# Remodelling a minibinder against SixA

The target is the phosphohistidine phosphatase SixA from Arhodomonas aquaeolei.

Target sequence: MREVLVLRHAIAEDRDEAARLGVTDERRALTERGIRRMREVAAGLARVADPPARILHSPLRRAVETAELLAVVFPKARLVETRALAPGAGEAAVYEMLAQGEDGVAIVGHEPDLGEWLGSALGGRTGPAIPLKKAGSALVRFPGVPTPGRGGLRWLLPPRLARQLGET

Starting binder: MTEELEELLEDMQERIEQMRTIEELRAMRRELRRIKERVRKRKGEGNDPFLSQIEIVLQILISEIEQQILVFEARERRR

A model of the two together, with the target as the first chain:
């Protein structure tokens, strides 16, 4: 059995404001509110998810920062940067990364890519996209190597509920 | 996913968020689990991709109810 914890990056700087300040989209950082909320979400995730061995993340700044905050509550997890989770990389690239290793893994990425990947994991070719809110998460379990249509949803966790779980 | 299924999912998610007691959540969970089991049986009788989409929607709703039950249980322990 192989678990994949799916996490969308937390709230980042406004795209138009970042562009006006000369900050490329790849370099947009989490806001102070985004950091604060992500810490609370991570505390909640620690109560309901087994620690992953690896946290795979997009190279975009907001995903890097989200993955780093997740690693605080999963300190044994190894952070692994991959363009497979960058916007537009496509679901096949994600499955190729997931085929490497047999351990539980977290993936940190972007919409609409994560929602499309979730739909693929649960329903295969006809699976509907399942979009996540910023700092929203889901846990998918596969019987073996992650493969389209072979995933089972263990849970989907909106950020508000994750934060509430972390308060306890 | 069809527009009708997306609308149903959103309506049910709002209902779940507005539930005030753990008993309401447990009752809804039981009902959704019964429906999901019937859908699984009908999937086994045929090859209908719409039933797969319905099953995914039911999985999402059951998951959200289970997480909300955990929140209610955690709050009761603080008492």

All the structures and binding outcomes here are computed predictions, and none has been measured.

## 1. I60Y/Q67R

The first mutant puts an aromatic ring and a positive charge on the binder's third helix. The starting design cannot be placed reliably on SixA, so Ile60 and Gln67 have no known partners. With I60Y/Q67R, the predicted strength of binding shrinks. The mutant's placement is also uncertain, leaving no contacts to explain the loss, and the starting sequence remains the working design.

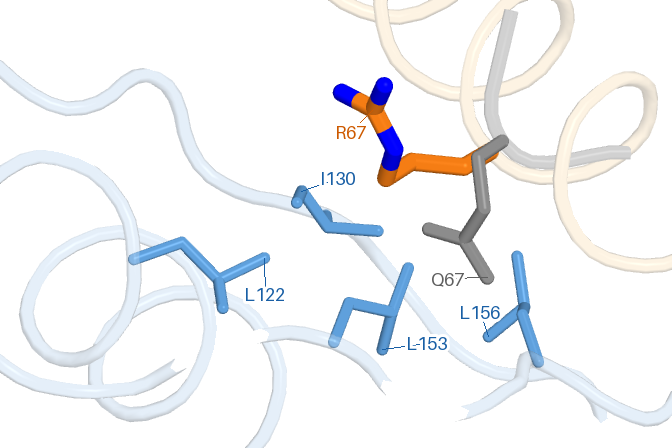
Q67R near target Leu122, Ile130, Leu153 and Leu156, with the old binder laid onto the new pose (old side chain gray, new one orange, target residues blue). Here and below, any dashes link polar atoms that lie close in one sampled model; some don't hold up in repeat predictions, and the text doesn't count them.

## 2. R75D

R75D reverses a charge near the end of the same helix, where Arg75 has no assignable partner. Modelled binding drops. The binder still finds no convincing position, so the cause is unclear, and Arg75 stays.

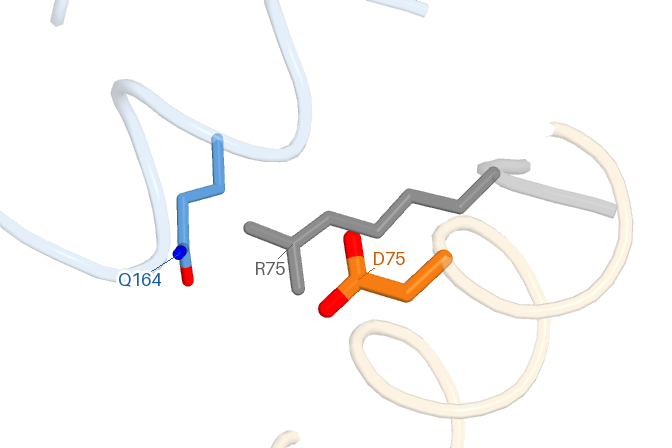
R75D beside target Gln164.

## 3. R78K

Arg78, likewise without a defined contact, becomes the shorter but still positive lysine. Predicted affinity is similar to that of the working design. Lys78 lies against target Thr168, but this contact at the tip of the helix apparently adds little, and the substitution is set aside.

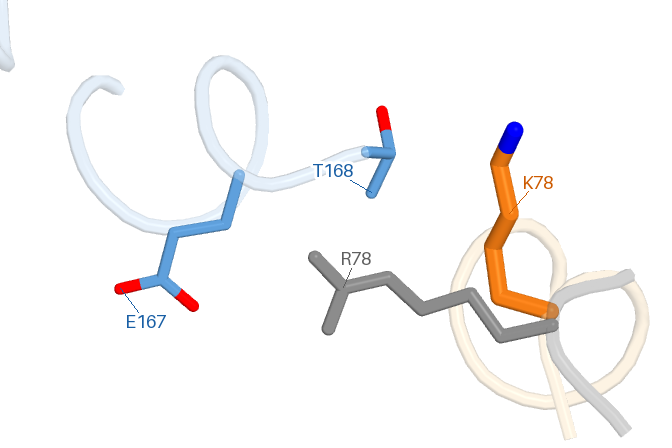
R78K with target Glu167 and Thr168.

## 4. S52F

S52F replaces a small polar residue early in the third helix, again with no established partner, by a large hydrophobic one. Once it is introduced, the binder is predicted to hold far more tightly.

The complex now has a defined arrangement, with Phe52 resting on target Leu122, Gly123 and Pro128. Glycine leaves room for a ring to approach the backbone, while leucine and proline offer nonpolar surface, so the phenyl group probably supplies an anchor that serine could not. This becomes the working design.

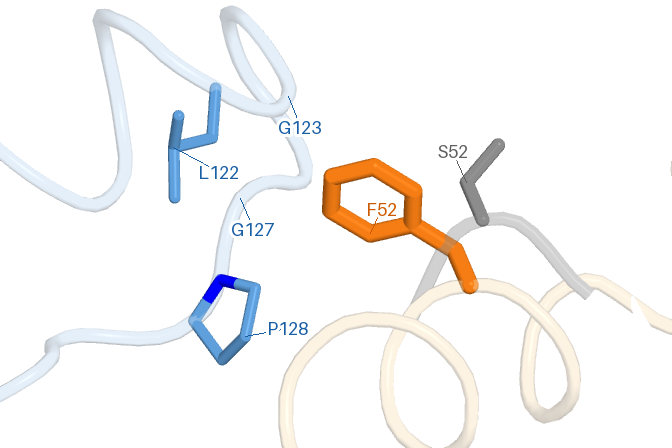
S52F among target Leu122, Gly123, Gly127 and Pro128.

## 5. F52Y/I60W

This mutant adds a hydroxyl to the ring lying on target Leu122, Gly123 and Pro128, and enlarges Ile60, which touches target Leu156. In the model, F52Y/I60W seems to hurt binding badly. The binder loses its defined placement. The hydroxyl may be poorly accommodated, or tryptophan may be too bulky, but the two effects cannot be separated. Neither substitution is kept.

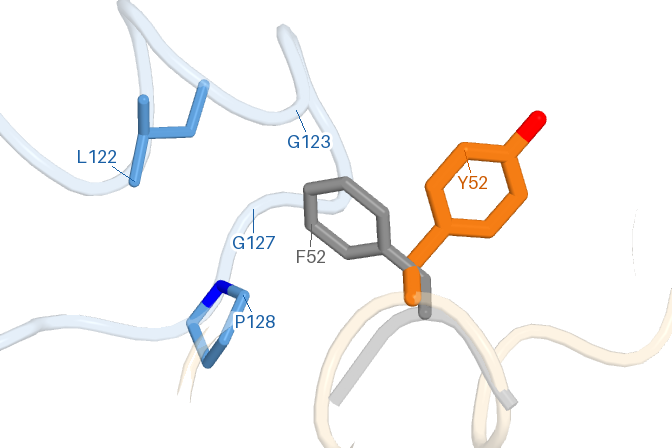
F52Y near target Leu122, Gly123, Gly127 and Pro128, with the variant laid onto the earlier design's pose.

## 6. S63D

Binder Ser63 sits against a target strand, touching Trp155 and hydrogen bonding to the backbone of Leu156. For the S63D variant, the computed strength of binding falls sharply, and no reliable arrangement survives. A carboxylate would be costly to bury beside these hydrophobic residues and cannot donate a hydrogen bond as serine can. Ser63 stays.

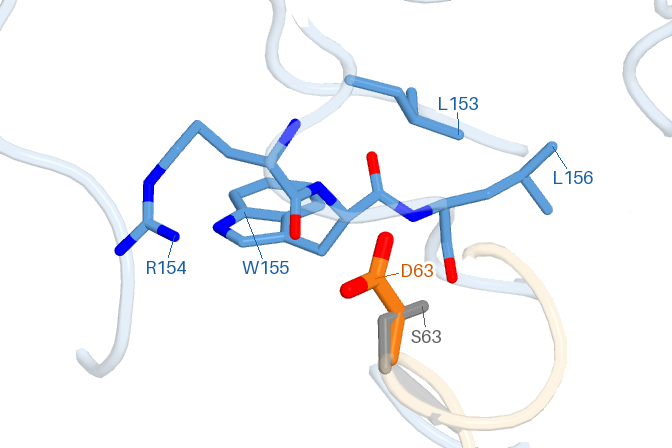
S63D beside target Leu153, Arg154, Trp155 and Leu156, with the variant laid onto the earlier design's pose.

## 7. S63V

The same serine, with its Trp155 contact and its bond to Leu156, now becomes valine. Predicted binding drops steeply, and the placement again becomes uncertain. Charge therefore cannot be the whole story at this position. Valine may give up the hydrogen bond without making enough nonpolar contact to compensate in this setting. The working design is unchanged.

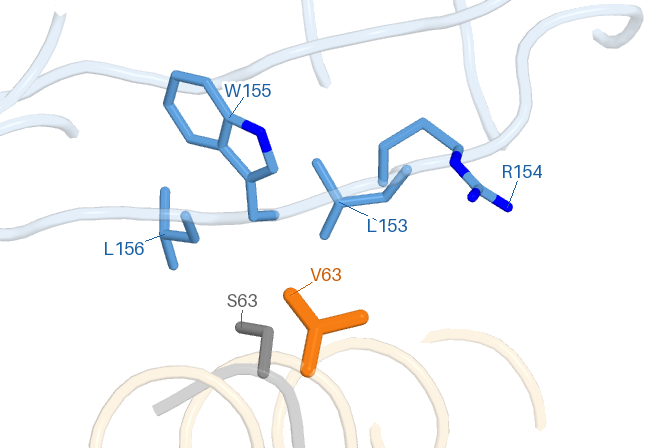
S63V beside target Leu153, Arg154, Trp155 and Leu156.

## 8. E64D

E64D keeps the charge but removes a methylene from binder Glu64, which leans on target Leu161. Expected affinity is far lower than the working design's, and the binder no longer docks convincingly. Glutamate's longer stem may cover the leucine while holding the charge clear, whereas aspartate brings the charge closer and is also less favorable in a helix. Glu64 is retained.

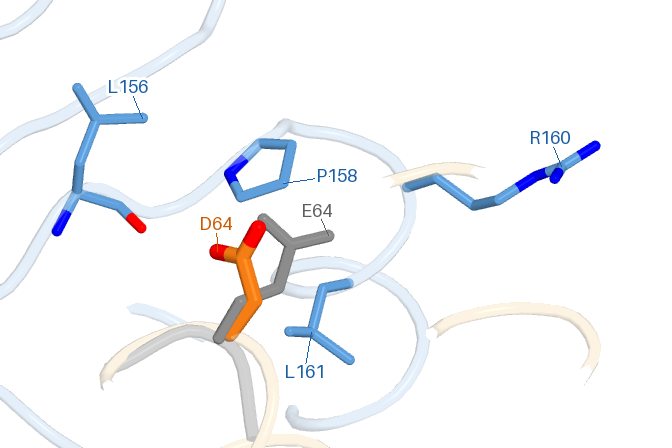
E64D with target Leu156, Pro158, Arg160 and Leu161.

## 9. Q68Y

Binder Gln68 only grazes Arg160, Leu161 and Gln164 on a target helix. Once Q68Y is introduced, the design becomes a tighter binder in the model.

Tyr68 settles against Leu161, and neighboring binder Gln67 picks up target Leu165. Meanwhile, Ser63 and Gln67 both lose their hydrogen bonds to the backbone of target Leu156. Better cover of the leucines seems to outweigh those bonds, and Q68Y joins the working design.

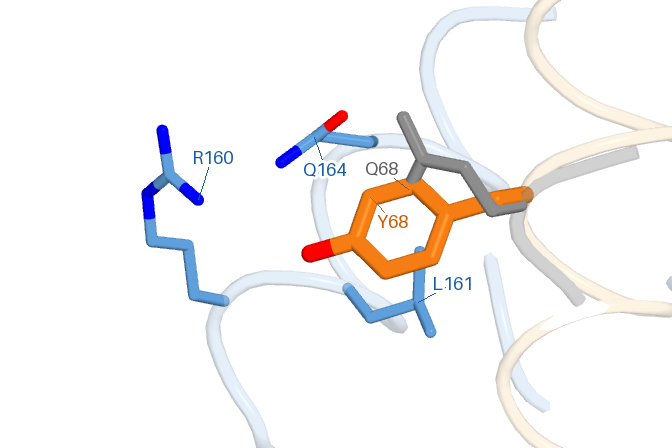
Q68Y with target Arg160, Leu161 and Gln164.

## 10. R75L

Binder Arg75, which brushes target Gln164 and Glu167, becomes leucine. R75L seems to do great harm to predicted binding, and the complex loses its definition. Such light contacts hardly explain so large an effect. Since aspartate also fared worse here, a long, positive side chain may suit this polar, partly acidic edge. Arg75 stays.

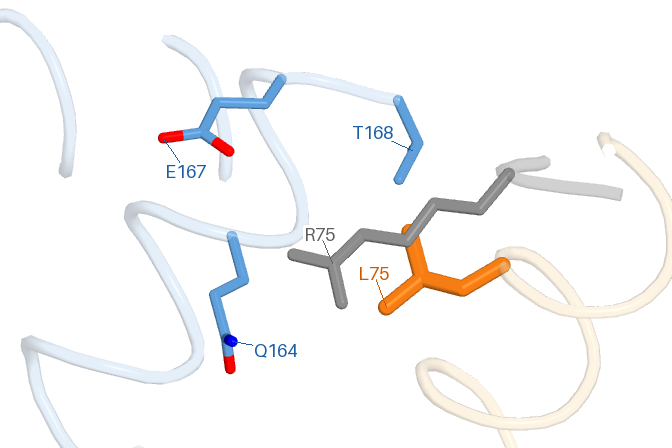
R75L near target Gln164, Glu167 and Thr168.

## 11. M28F/Q67M

Met28, in the binder's second helix, has no lasting contact with SixA, while Gln67 lies against target Leu157, Leu161 and Leu165. For the M28F/Q67M variant, the predicted strength of binding grows.

Phe28 also stays off the target. Met67 keeps Leu161 and Leu165 and trades Leu157 for target Val48 and Trp155, while binder Glu64 gains target Pro158. A flexible, nonpolar side chain should suit this hydrophobic patch better than an amide, although Phe28 could contribute through the binder's own fold. Both substitutions are carried forward.

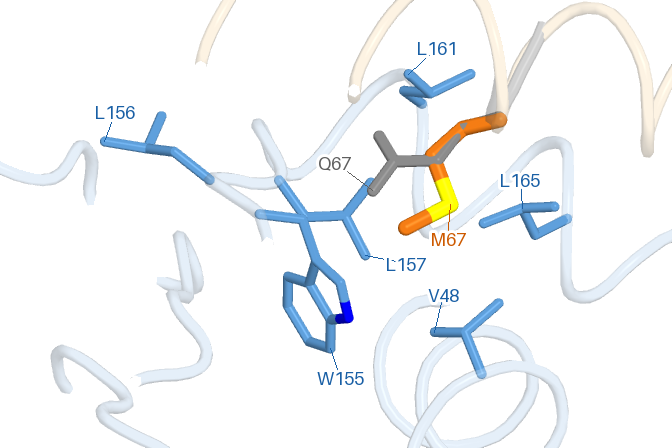
Q67M among target Val48, Trp155, Leu156, Leu157, Leu161 and Leu165.

## 12. A74V

A74V enlarges binder Ala74, whose methyl group meets Thr168, the target's last residue. Computed binding drops heavily. Val74 makes no consistent contact, and farther back along the helix, binder Gln59 loses a hydrogen bond to the backbone of target Leu153. The branched side chain may fit poorly or strain the helix, disturbing how it lies. Ala74 is retained.

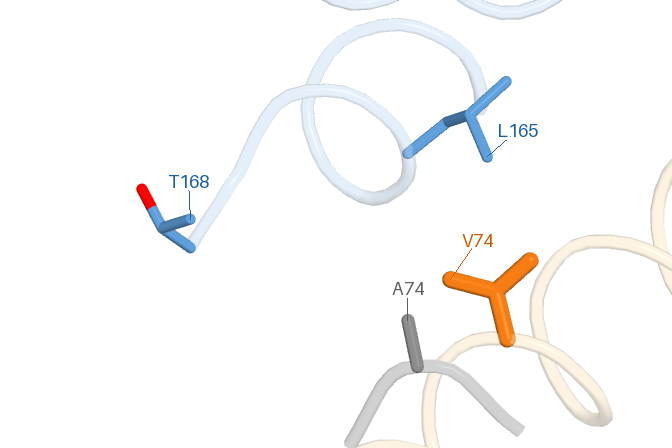
A74V near target Leu165 and Thr168.

## 13. I60V/S63I/R78K

Before these substitutions, binder Ile60 touches target Leu156, Ser63 touches Trp155, and Arg78 just reaches Glu167 and Thr168. The mutant's predicted affinity is higher than the working design's.

The binder moves on the target. Val60 now meets Ile130 and Leu153, Ile63 spans Leu153 and Trp155, and Lys78 rests on Thr168. Binder Met1 and Leu9 gain target Ala129 and Ile130, respectively. Binder Glu17 switches its salt bridge from Arg160 to Lys133, and Phe52 leaves Leu122 and Pro128.

Why might isoleucine be accepted at 63 when valine was not? It reaches farther, position 60 has shrunk alongside it, and serine's hydrogen bond was already gone. R78K alone made little difference earlier, which points toward the other two, but neither is isolated. All three enter the working design.

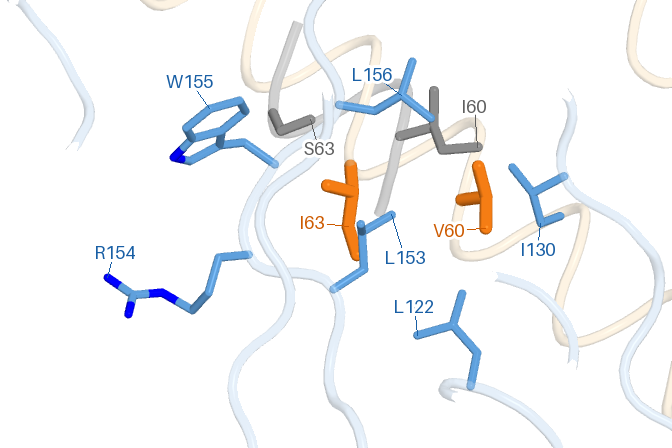
S63I and I60V with target Leu122, Ile130, Leu153, Arg154, Trp155 and Leu156.

## 14. I65T

Ile65, on the binder's third helix but without a persistent target partner, becomes the smaller, more polar threonine. With I65T, the binder is predicted to be neither appreciably tighter nor weaker. Thr65 also stays clear of SixA, which probably explains the tolerance. The substitution is not adopted.

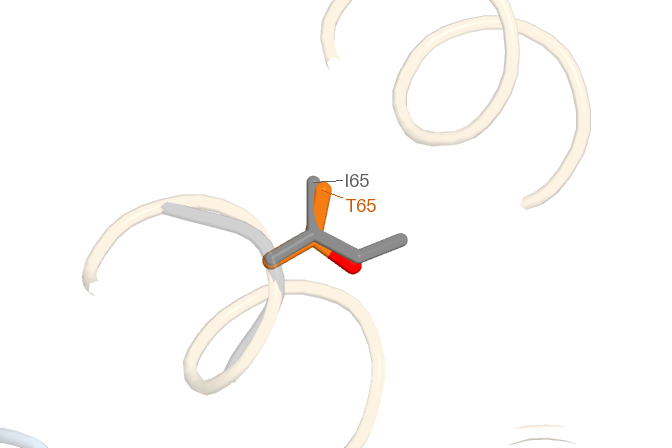
I65T, with no target residue close enough to be drawn.

## 15. E17D/V57I

This mutant shortens Glu17, which pairs with target Lys133 from the binder's first helix, and enlarges Val57, which touches target Pro128. Together, E17D/V57I seem to matter little for predicted binding. Asp17 instead forms a salt bridge and a backbone hydrogen bond with target Arg160, while Ile57 keeps Pro128. One charge pair may simply stand in for another, though opposing effects could also cancel. The working design stands.

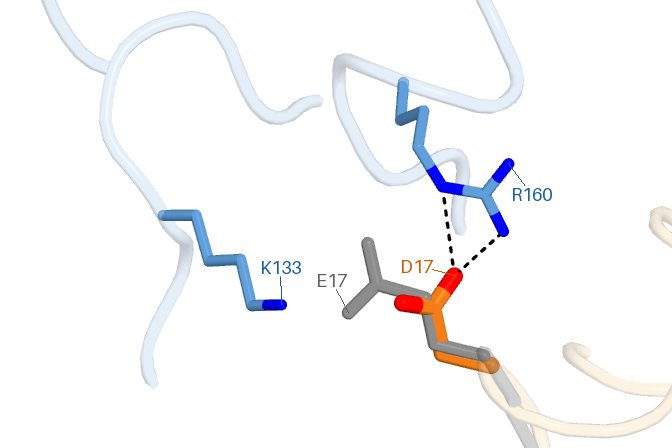
E17D with target Lys133 and Arg160.

## The final design and what SixA asks of a binder

The best design is mutant 13, carrying M28F/S52F/I60V/S63I/Q67M/Q68Y/R78K. It is predicted to bind far better than the start, through a well-defined interface.

Final binder: MTEELEELLEDMQERIEQMRTIEELRAFRRELRRIKERVRKRKGEGNDPFLFQIEIVLQVLIIEIEMYILVFEARERKR

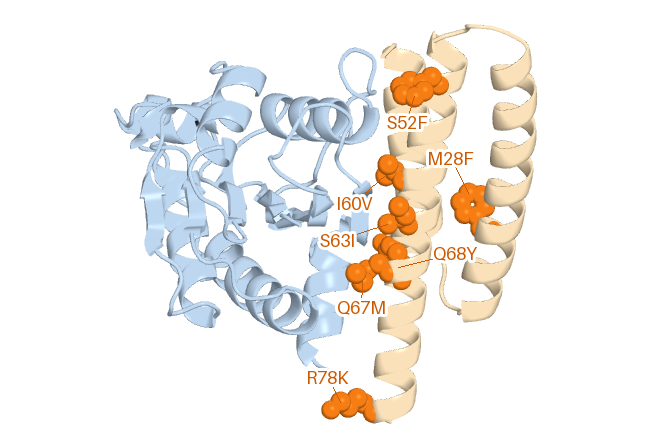
The whole final complex, with the target pale blue, the binder pale orange and the side chains that differ from the start as orange spheres.

The predictions favor a long helix with a mostly nonpolar face laid across SixA's loop around Pro128, the strand from Leu153 to Leu157, and the helix bearing Leu161 and Leu165.

At one end, they favor phenylalanine at binder position 52, the clearest single gain, which finishes against target Gly123 and Thr126. Binder Ile56 and Val57 cover Pro128, and Gln53 hydrogen bonds to the backbone of Thr126. In the middle, compact Val60 paired with Ile63 suits Leu153 and its neighbors, with full-length Glu64 against Leu156. Farther along, flexible Met67, aromatic Tyr68 and Val71 cover the patch around Leu161. The polar far end prefers small Ala74 and long, positive Arg75, and accepts arginine or lysine at 78. The binder's first helix adds contacts around target Ile130 and a salt bridge from Glu17, whose partner can vary.

The models argue against aspartate at 63, 64 or 75, valine alone at 63, valine at 74 and leucine at 75. Large aromatics at 60, tyrosine at 52 and arginine at 67 are suspect, though they appeared only in pairs. Added hydrophobicity is favored where the side chain fits a nonpolar patch, and that fit appears to depend on its neighbors.